# Designing a nanobody against a SusC/RagA family protein

The target is a SusC/RagA family TonB-linked outer membrane protein from Marinilabiliaceae, possibly just one domain of it.

Target sequence: MKKALLLFAMVTFMSMSSFTGEKNNKAKATVVAKTSINGSVMDETTGETLVGVEVILEGTDLKTYTDFDGHFTFDGVSVGKYTVNAKLISYNEIKGRELKVEASTHNHIAFKMKQANK

Starting nanobody, numbered sequentially rather than by an antibody scheme: EVQLVESGGGLVQPGGSLRLSCAASGFTFRFYIFAWFRQAPGKEREFVAESINTRRINYGASVVGRFTMSRDDSKNTVYLQMNSLRAEDTAVYYCAAVFEFEADNEFDYWGQGTLVTVSS

Folding the sequences together gives this model.
């Protein structure tokens, strides 16, 4: 029950982009193909959140960094399949993490990063 | 153990408003993603809203502009303010949660649900 339910809830979130449409009772019924990816990064061993982690969607020019709480967001992402990479100095790079992005705004990914051998 | 308890459901007229609450216990509240889902009789469960990690709140297309989700980490409670209610909003509303560092498009914890009926 828990895990399967997230997928059917993926509905167009971006339909509210028409702010004047809010005043006009949202006359649009357009399915919006863009959504967001939200994620979190922590140290696998200590459980501490990791600030400043570089997160990249491969095959795009989209890049962002984690905030003080270890959180990151990509806005305006088209639906599709992406490969997500995470990089931080002194940590083993995470590559090849796949994510299927759906029209719903429930697109989450979490990384647990290991410190590099030194 | 994690527990989620919804409340605030009831009977309301079309055009009316209702505020749902979800009391959470058994974990450090601020590290969880919370969401509201609903299920009408004979239909699949539908995403309503989610509060992701900070002030990021996302809404389902059917409720955007009418519903407002909020969370109060000091009270371990999430809320769903439902305005301009319609008959099609009649459903059992569920609160759900997942630890943000184990999130993978899935929610691990669910409440028992609270019934909202919109009828004349």
């Amino acid at each position: 029950m828990k895990k399967a339910l997230l997928l059917f809830a993926m509905v167009t979130f971006m339909s509210m982009s028409s702010f004047t449409g809010e005043k006009n009772n949202k006359a649009k019924a357009t399915v919006v193909a863009k959504t967001s990816i939200n994620g979190s990064v922590m140290d696998e061993t200590t459980g501490e959140t990791l600030v400043g982690v570089e997160v990249i969607l491969e095959g795009t020019d989209l890049k962002t960094y984690t905030d003080f709480d270890g959180h990151f967001t990509f806005d305006g992402v088209s639906v599709g399949k992406y490969t997500v990479n995470a990089k931080l100095i002194s940590y083993n790079e995470i590559k090849g993490r796949e994510l299927k992005v759906e029209a719903s705004t429930h697109n989450h990914i979490a990384f647990k990063m290991k410190q590099a051998n030194k | 153990e994690v527990q989620l308890v919804e409340s605030g459901g009831g009977l309301v007229q079309p055009g009316g408003s209702l505020r749902l609450s979800c009391a959470a216990s058994g974990f450090t509240f601020r590290f969880y993603i919370f969401a509201w889902f609903r299920q009408a009789p004979g239909k699949e469960r539908e995403f309503v809203a989610e509060s992701i990690n900070t002030r990021r709140i996302n809404y389902g297309a059917s409720v955007v502009g009418r519903f407002t989700m909020s969370r109060d980490d000091s009270k371990n409670t999430v809320y769903l303010q439902m305005n301009s209610l319609r008959a099609e909003d009649t459903a059992v509303y569920y609160c759900a949660a997942v630890f943000e560092f184990e999130a993978d498009n899935e929610f691990d914890y669910w409440g028992q649900g609270t019934l909202v009926t919109v009828s004349s």

Every binding verdict here rests on predicted structures, so both structures and outcomes are computed, not measured.

## 1. N53Q, E102D and N105S

What is the predicted effect of N53Q, E102D and N105S on binding? Positive. The starting nanobody has no reliable placement, but this mutant does. In CDR2, Gln53 hydrogen-bonds to and rests against target His71. In CDR3, Asp102 forms a salt bridge with target Lys112, while Ser105 makes backbone-mediated hydrogen bonds with target His106 and His108. No replacement can be credited alone, and all three enter the working design.

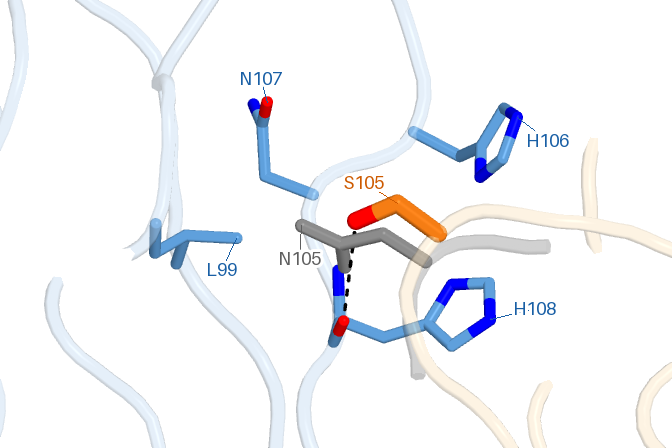
N105S near target His106 and His108, with the old binder overlaid on the new pose, the old side chain gray, the new orange and target residues blue. Dashes in these pictures mark polar contacts in a single prediction; some don't hold up in repeat predictions, and the text doesn't count them.

## 2. I33E and E50L

If the working design acquires I33E and E50L, which way should binding move? Sharply downward, most likely, and no dependable pose remains. Ile33 in CDR1 lies against target His108, and Glu50 in CDR2 against target His106. Exchanging hydrophobic and charged character at these positions may mismatch either histidine.

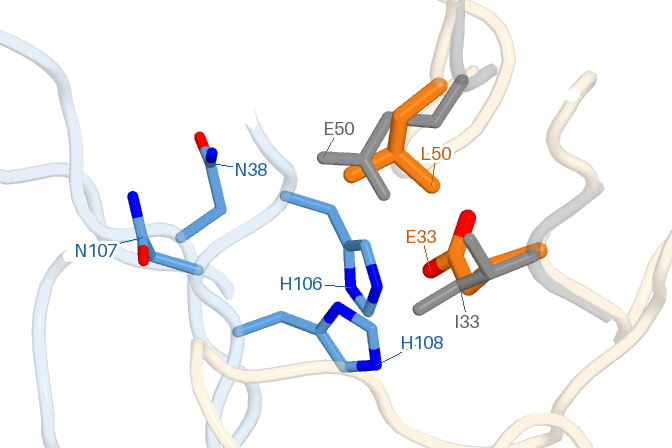
E50L and I33E on the earlier pose, near target His106 and His108.

## 3. R55G, E100Q and A103E

Are R55G, E100Q and A103E predicted to be beneficial, detrimental or neutral? Highly detrimental, leaving the placement uncertain. Arg55 in CDR2 and Glu100 in CDR3 both hydrogen-bond to target His71, so altering both may loosen that hold. Ala103 bonds to target Ala110 backbone to backbone, which says little about its preferred side chain.

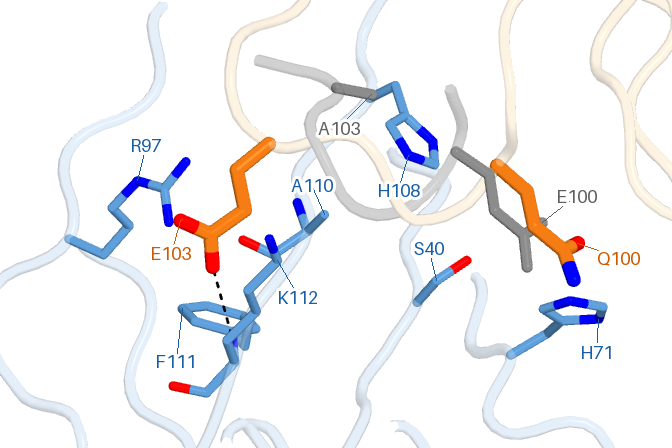
E100Q and A103E with target Ser40, His71, Ala110 and Lys112.

## 4. R55G and D104E

Do R55G and D104E improve predicted recognition of the target? No, it worsens, and the model cannot settle on a pose. Asp104 in CDR3 only grazes target Arg97 and His108. Losing Arg55, with its bond to target His71, is the likelier cause, since both mutants carrying Gly55 fare poorly.

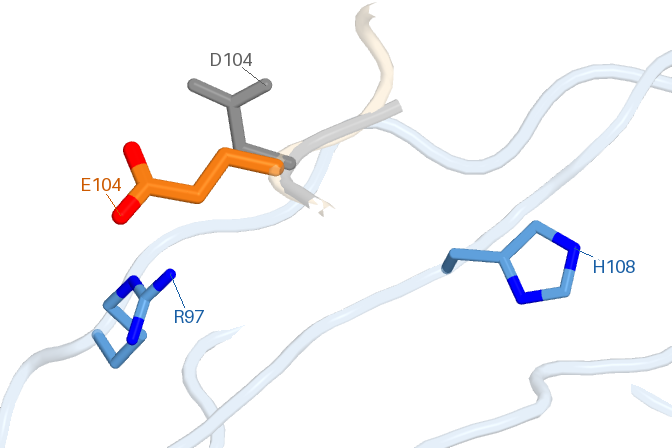
D104E beside target Arg97 and His108.

## 5. I52L, Q53D and A103E

How do I52L, Q53D and A103E affect predicted binding? Very positively, and the pose shifts. Ile52 in CDR2 contacts only target Asn38, whereas Leu52 also reaches His71 and His108, perhaps because it branches farther from the backbone. Asp53 keeps the hydrogen bond to target His71 despite the like-charged target Asp67 nearby. Glu103 trades the bond to target Ala110 for packing and a backbone bond at Lys112.

The binder's Glu50 gains a hydrogen bond to target His106, while its Arg56 and Asp102 lose salt bridges to target Asp75 and Lys112. The three replacements join the working design and share the credit.

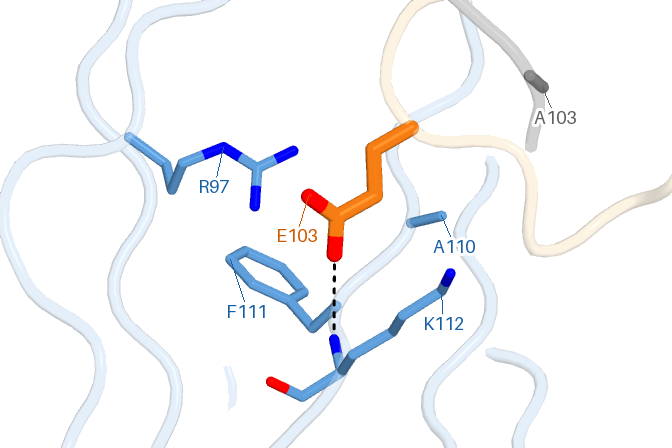
A103E near target Ala110 and Lys112, with the old binder overlaid on the new pose.

## 6. L52I, N58S and F107V

Suppose the working design takes on L52I, N58S and F107V: where is binding expected to go? Far down, with no credible placement. Leu52 spans three target residues, Asn58 in CDR2 bonds to the backbone of target Ser36, and Phe107 in CDR3 leans on target His106. Shorter or differently branched side chains may miss these partners.

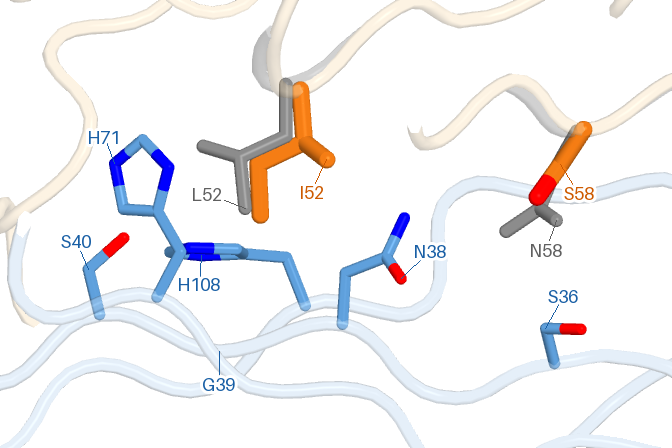
L52I and N58S on the earlier pose, near target Ser36, Asn38 and His71.

## 7. R30T and R56K

Which label fits the prediction for R30T and R56K: beneficial, detrimental or neutral? Strongly detrimental. Thr30 in CDR1 loses arginine's salt bridge to target Asp69. Lys56 in CDR2 keeps the bridge to target Asp67 but drops the Asn38 contact and the hydrogen bonds to Thr73 and the His71 backbone. Charge alone seems a poor substitute for arginine's several hydrogen-bond donors, though Thr30 may also contribute.

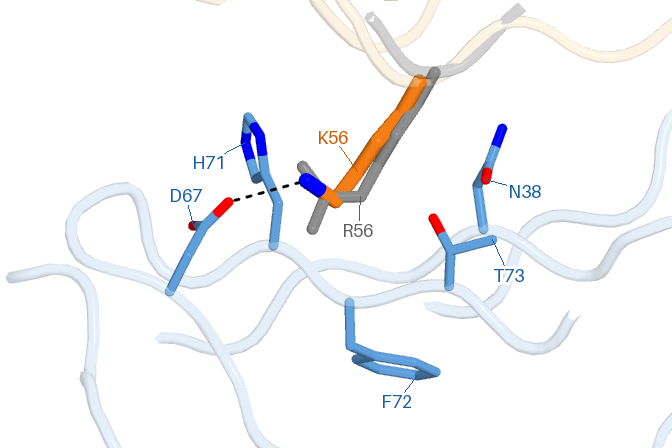
R56K among target Asn38, Asp67, His71 and Thr73.

## 8. D53N and E100Q

Should D53N and E100Q improve recognition? No, it is predicted to worsen greatly, and the pose becomes unreliable. Asp53 and Glu100 both hydrogen-bond to target His71, and Glu100 also bonds to target Ser40. Amides preserve their shapes but remove their charges, suggesting that this patch prefers at least one carboxylate.

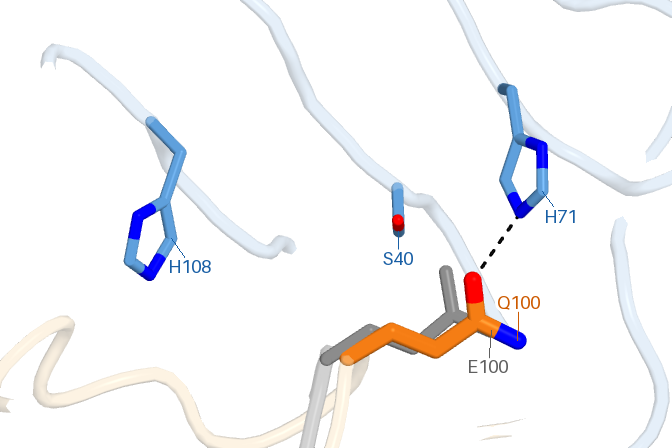
E100Q near target Ser40 and His71.

## 9. F99H and S105N

What is the modelled effect of F99H and S105N on binding? Positive. Position 99 in CDR3 makes no lasting target contact with either side chain. Asn105, the starting residue, hydrogen-bonds to target His106 and the His108 backbone, whereas Ser105 has no stable contact in the working design. The longer amide plausibly explains the gain, although it is not tested alone. Both replacements are carried forward.

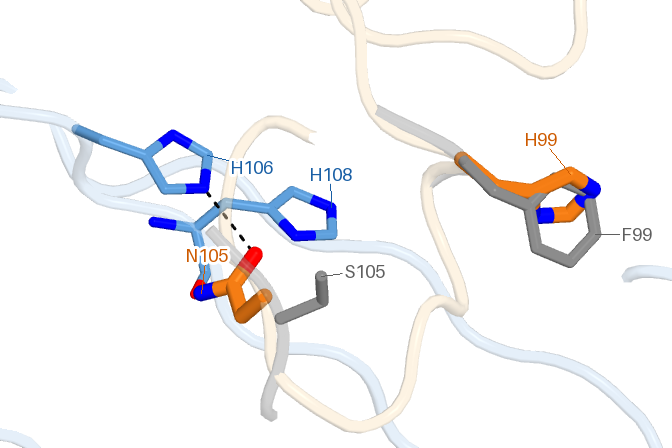
S105N and F99H with target His106 and His108, the old binder overlaid on the new pose.

## 10. E50Y and F101Y

With E50Y and F101Y added, which direction would predicted binding take? Steeply downward. Tyr50 gains contacts with target Asn38 and His108 but loses the hydrogen bond to His106, as does the binder's Asn105. In CDR3, Phe101 covers target Ser40, Val41, Met42 and Ala110, while Tyr101 keeps only Ser40 and Met42. Its hydroxyl may sit poorly on this largely nonpolar patch.

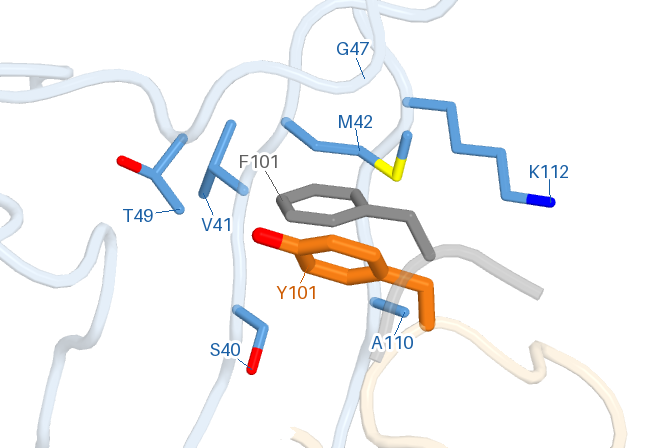
F101Y with target Ser40, Val41, Met42 and Ala110.

## 11. L52I and D53N

Would the model class L52I and D53N as beneficial, detrimental or neutral? Very detrimental. Ile52 loses target His71, and Asn53 only brushes it. The pose shifts, and the binder's Arg56 leaves target Asp67 for Asp75. Removing the like charge near target Asp67 apparently cannot offset the weaker hold on His71.

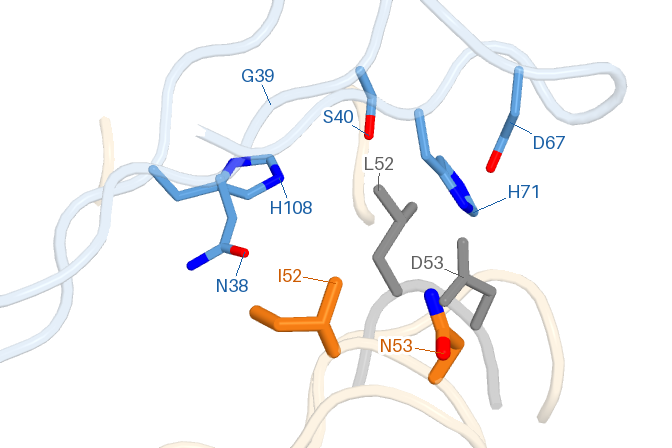
L52I and D53N near target Asn38, Asp67 and His71.

## 12. N58Q and F101P

Do N58Q and F101P confer better predicted recognition? No, it becomes much worse, with no trustworthy pose. Proline removes the Phe101 ring from the patch around target Met42 and may distort CDR3. Glutamine may be too long to reproduce the bond from Asn58 to the target Ser36 backbone.

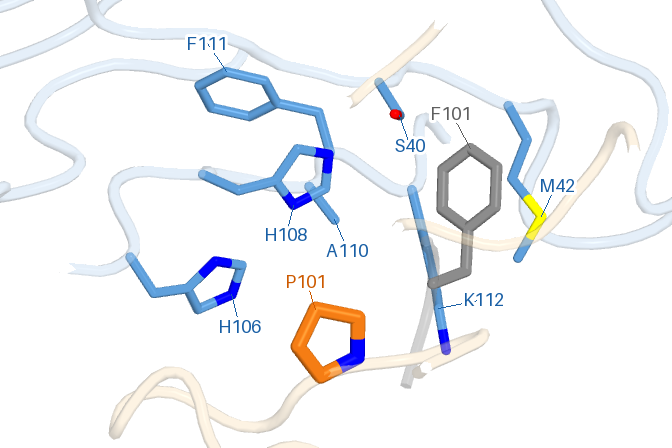
F101P on the earlier pose, near target Ser40, Met42 and Ala110.

## 13. F31L and R55D

What do F31L and R55D do to predicted binding? The effect is strongly negative. Position 31 in CDR1 has no persistent target contact before or after. Asp55 loses the salt bridge that Arg55 makes with target Asp67, making charge reversal the likelier cause. The pose shifts, and the binder's Leu52 leaves target His71 and His108.

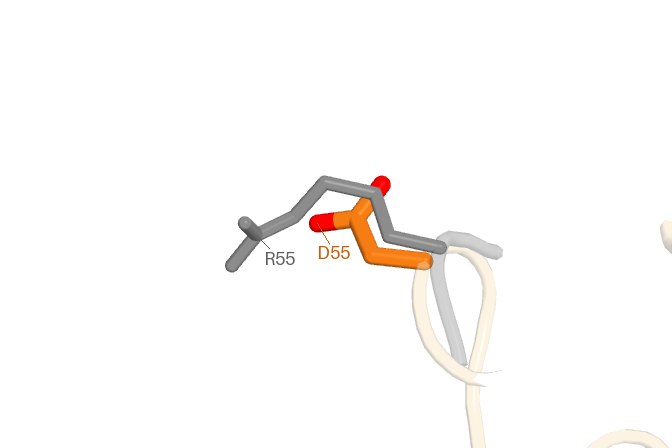
R55D with the old binder overlaid on the new pose and no target residue close enough to draw.

## 14. E50T, E100T and F101L

If E50T, E100T and F101L enter the working design, how should binding move? Far downward, most likely. Thr50 still touches target His106 but loses the hydrogen bonds to it and to the Asn107 backbone. Thr100 only skims target Ser40 and His71, and Leu101 retains just target Met42. All three side chains appear too small for their sites.

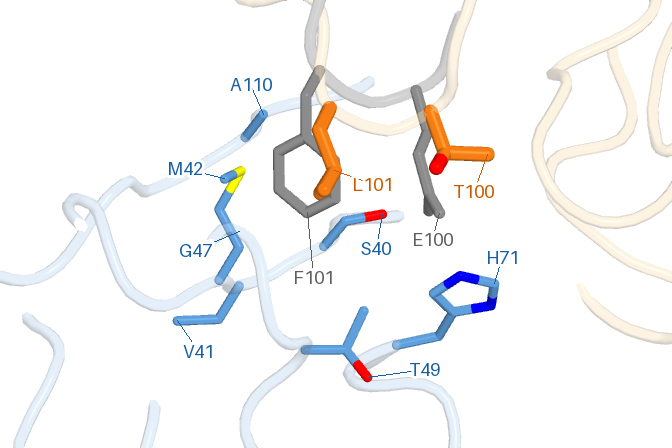
F101L and E100T near target Ser40, Met42 and His71.

## 15. L52I and N58F

Beneficial, detrimental or neutral: what is predicted for L52I and N58F? Severely detrimental, with the placement left in doubt. Phenylalanine lacks the amide with which Asn58 can bond to the target Ser36 backbone, and Ile52 may again fall short of target His71.

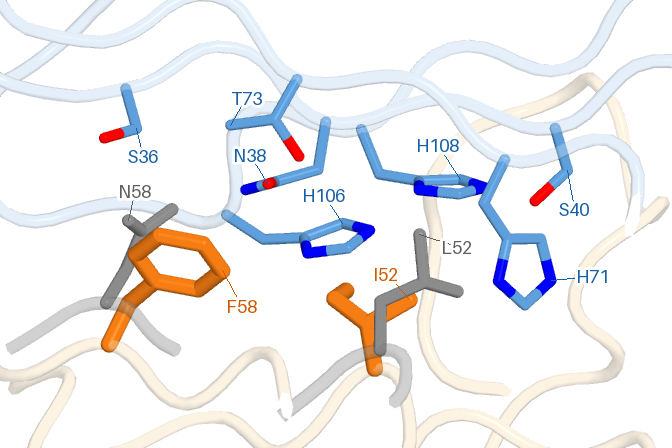
L52I and N58F with target Ser36, Asn38 and His71.

## 16. E50T, D53E and F107T

Is recognition expected to improve with E50T, D53E and F107T? No, it falls sharply, and no convincing pose emerges. Glu50 and Phe107 both contact target His106, which two small threonines probably cannot cover as well. Glu53 keeps the charge beside target His71, but the effect of its extra length cannot be separated out.

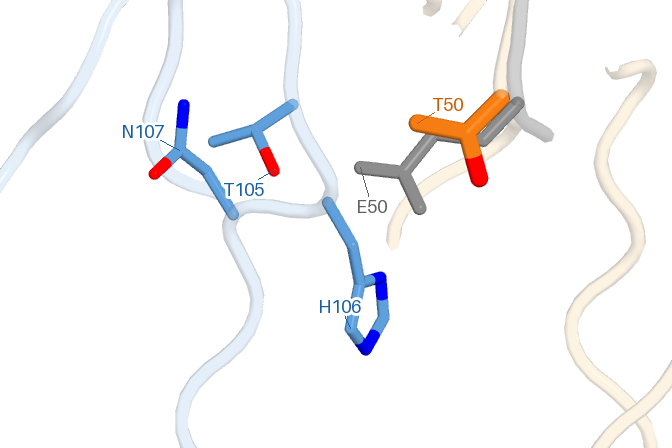
E50T on the earlier pose, beside target His106 and Asn107.

## 17. L52I and D53S

What is the computed effect of L52I and D53S on binding? Strongly negative. Ile52 keeps only target Asn38, and Ser53 hardly reaches target His71. The pose shifts, and the binder's Arg56 again loses target Asp67. As in mutant 11, this suggests that Leu52 and Asp53 together hold CDR2 in place.

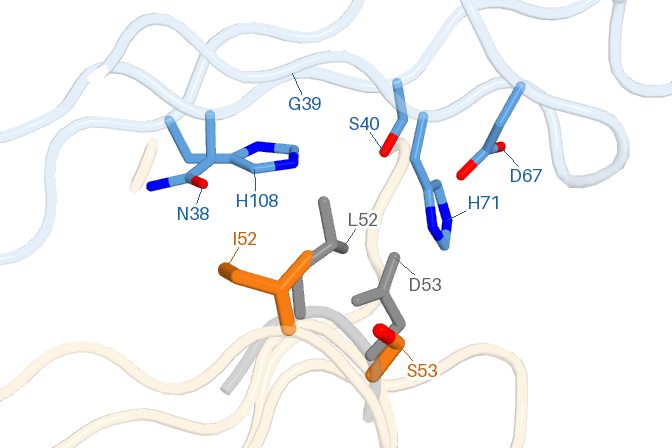
L52I and D53S near target Asn38, His71 and His108.

## What this target wants

Mutant 9 is the best design, with a confidently modelled interface and far better predicted binding than the start. Its net replacements are I52L, N53D, F99H, E102D and A103E.

Final sequence: EVQLVESGGGLVQPGGSLRLSCAASGFTFRFYIFAWFRQAPGKEREFVAESLDTRRINYGASVVGRFTMSRDDSKNTVYLQMNSLRAEDTAVYYCAAVHEFDEDNEFDYWGQGTLVTVSS

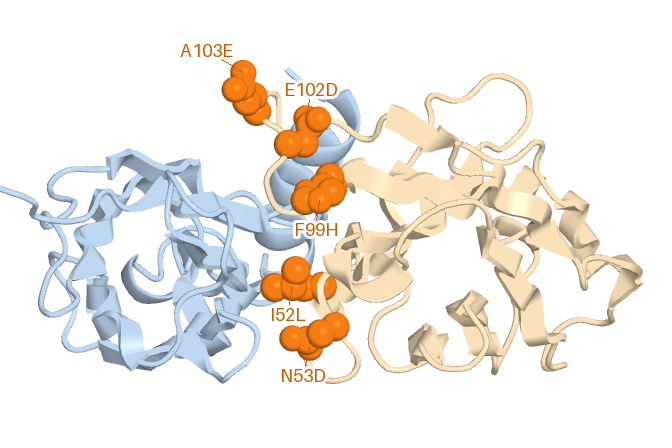
The final complex, with the target pale blue, the binder pale orange and side chains that differ from the start as orange spheres.

The predictions favor a binder that surrounds target His71 with Leu52 for packing and Asp53 and Glu100 for hydrogen bonds. Beside them, Arg55 and Arg56 pair with target Asp67, and the short amide of Asn58 bonds to the target Ser36 backbone. Target His106 suits polar Glu50 and Asn105, flanked by hydrophobic Ile33 and Phe107. The patch around target Met42 suits the plain aromatic ring of Phe101.

The predictions disfavor isoleucine at binder position 52, neutralizing the acids at 50, 53 and 100, replacing the arginines at 55 and 56, and altering Asn58 or Phe101. Because every mutant combines replacements, these preferences are inferred rather than isolated.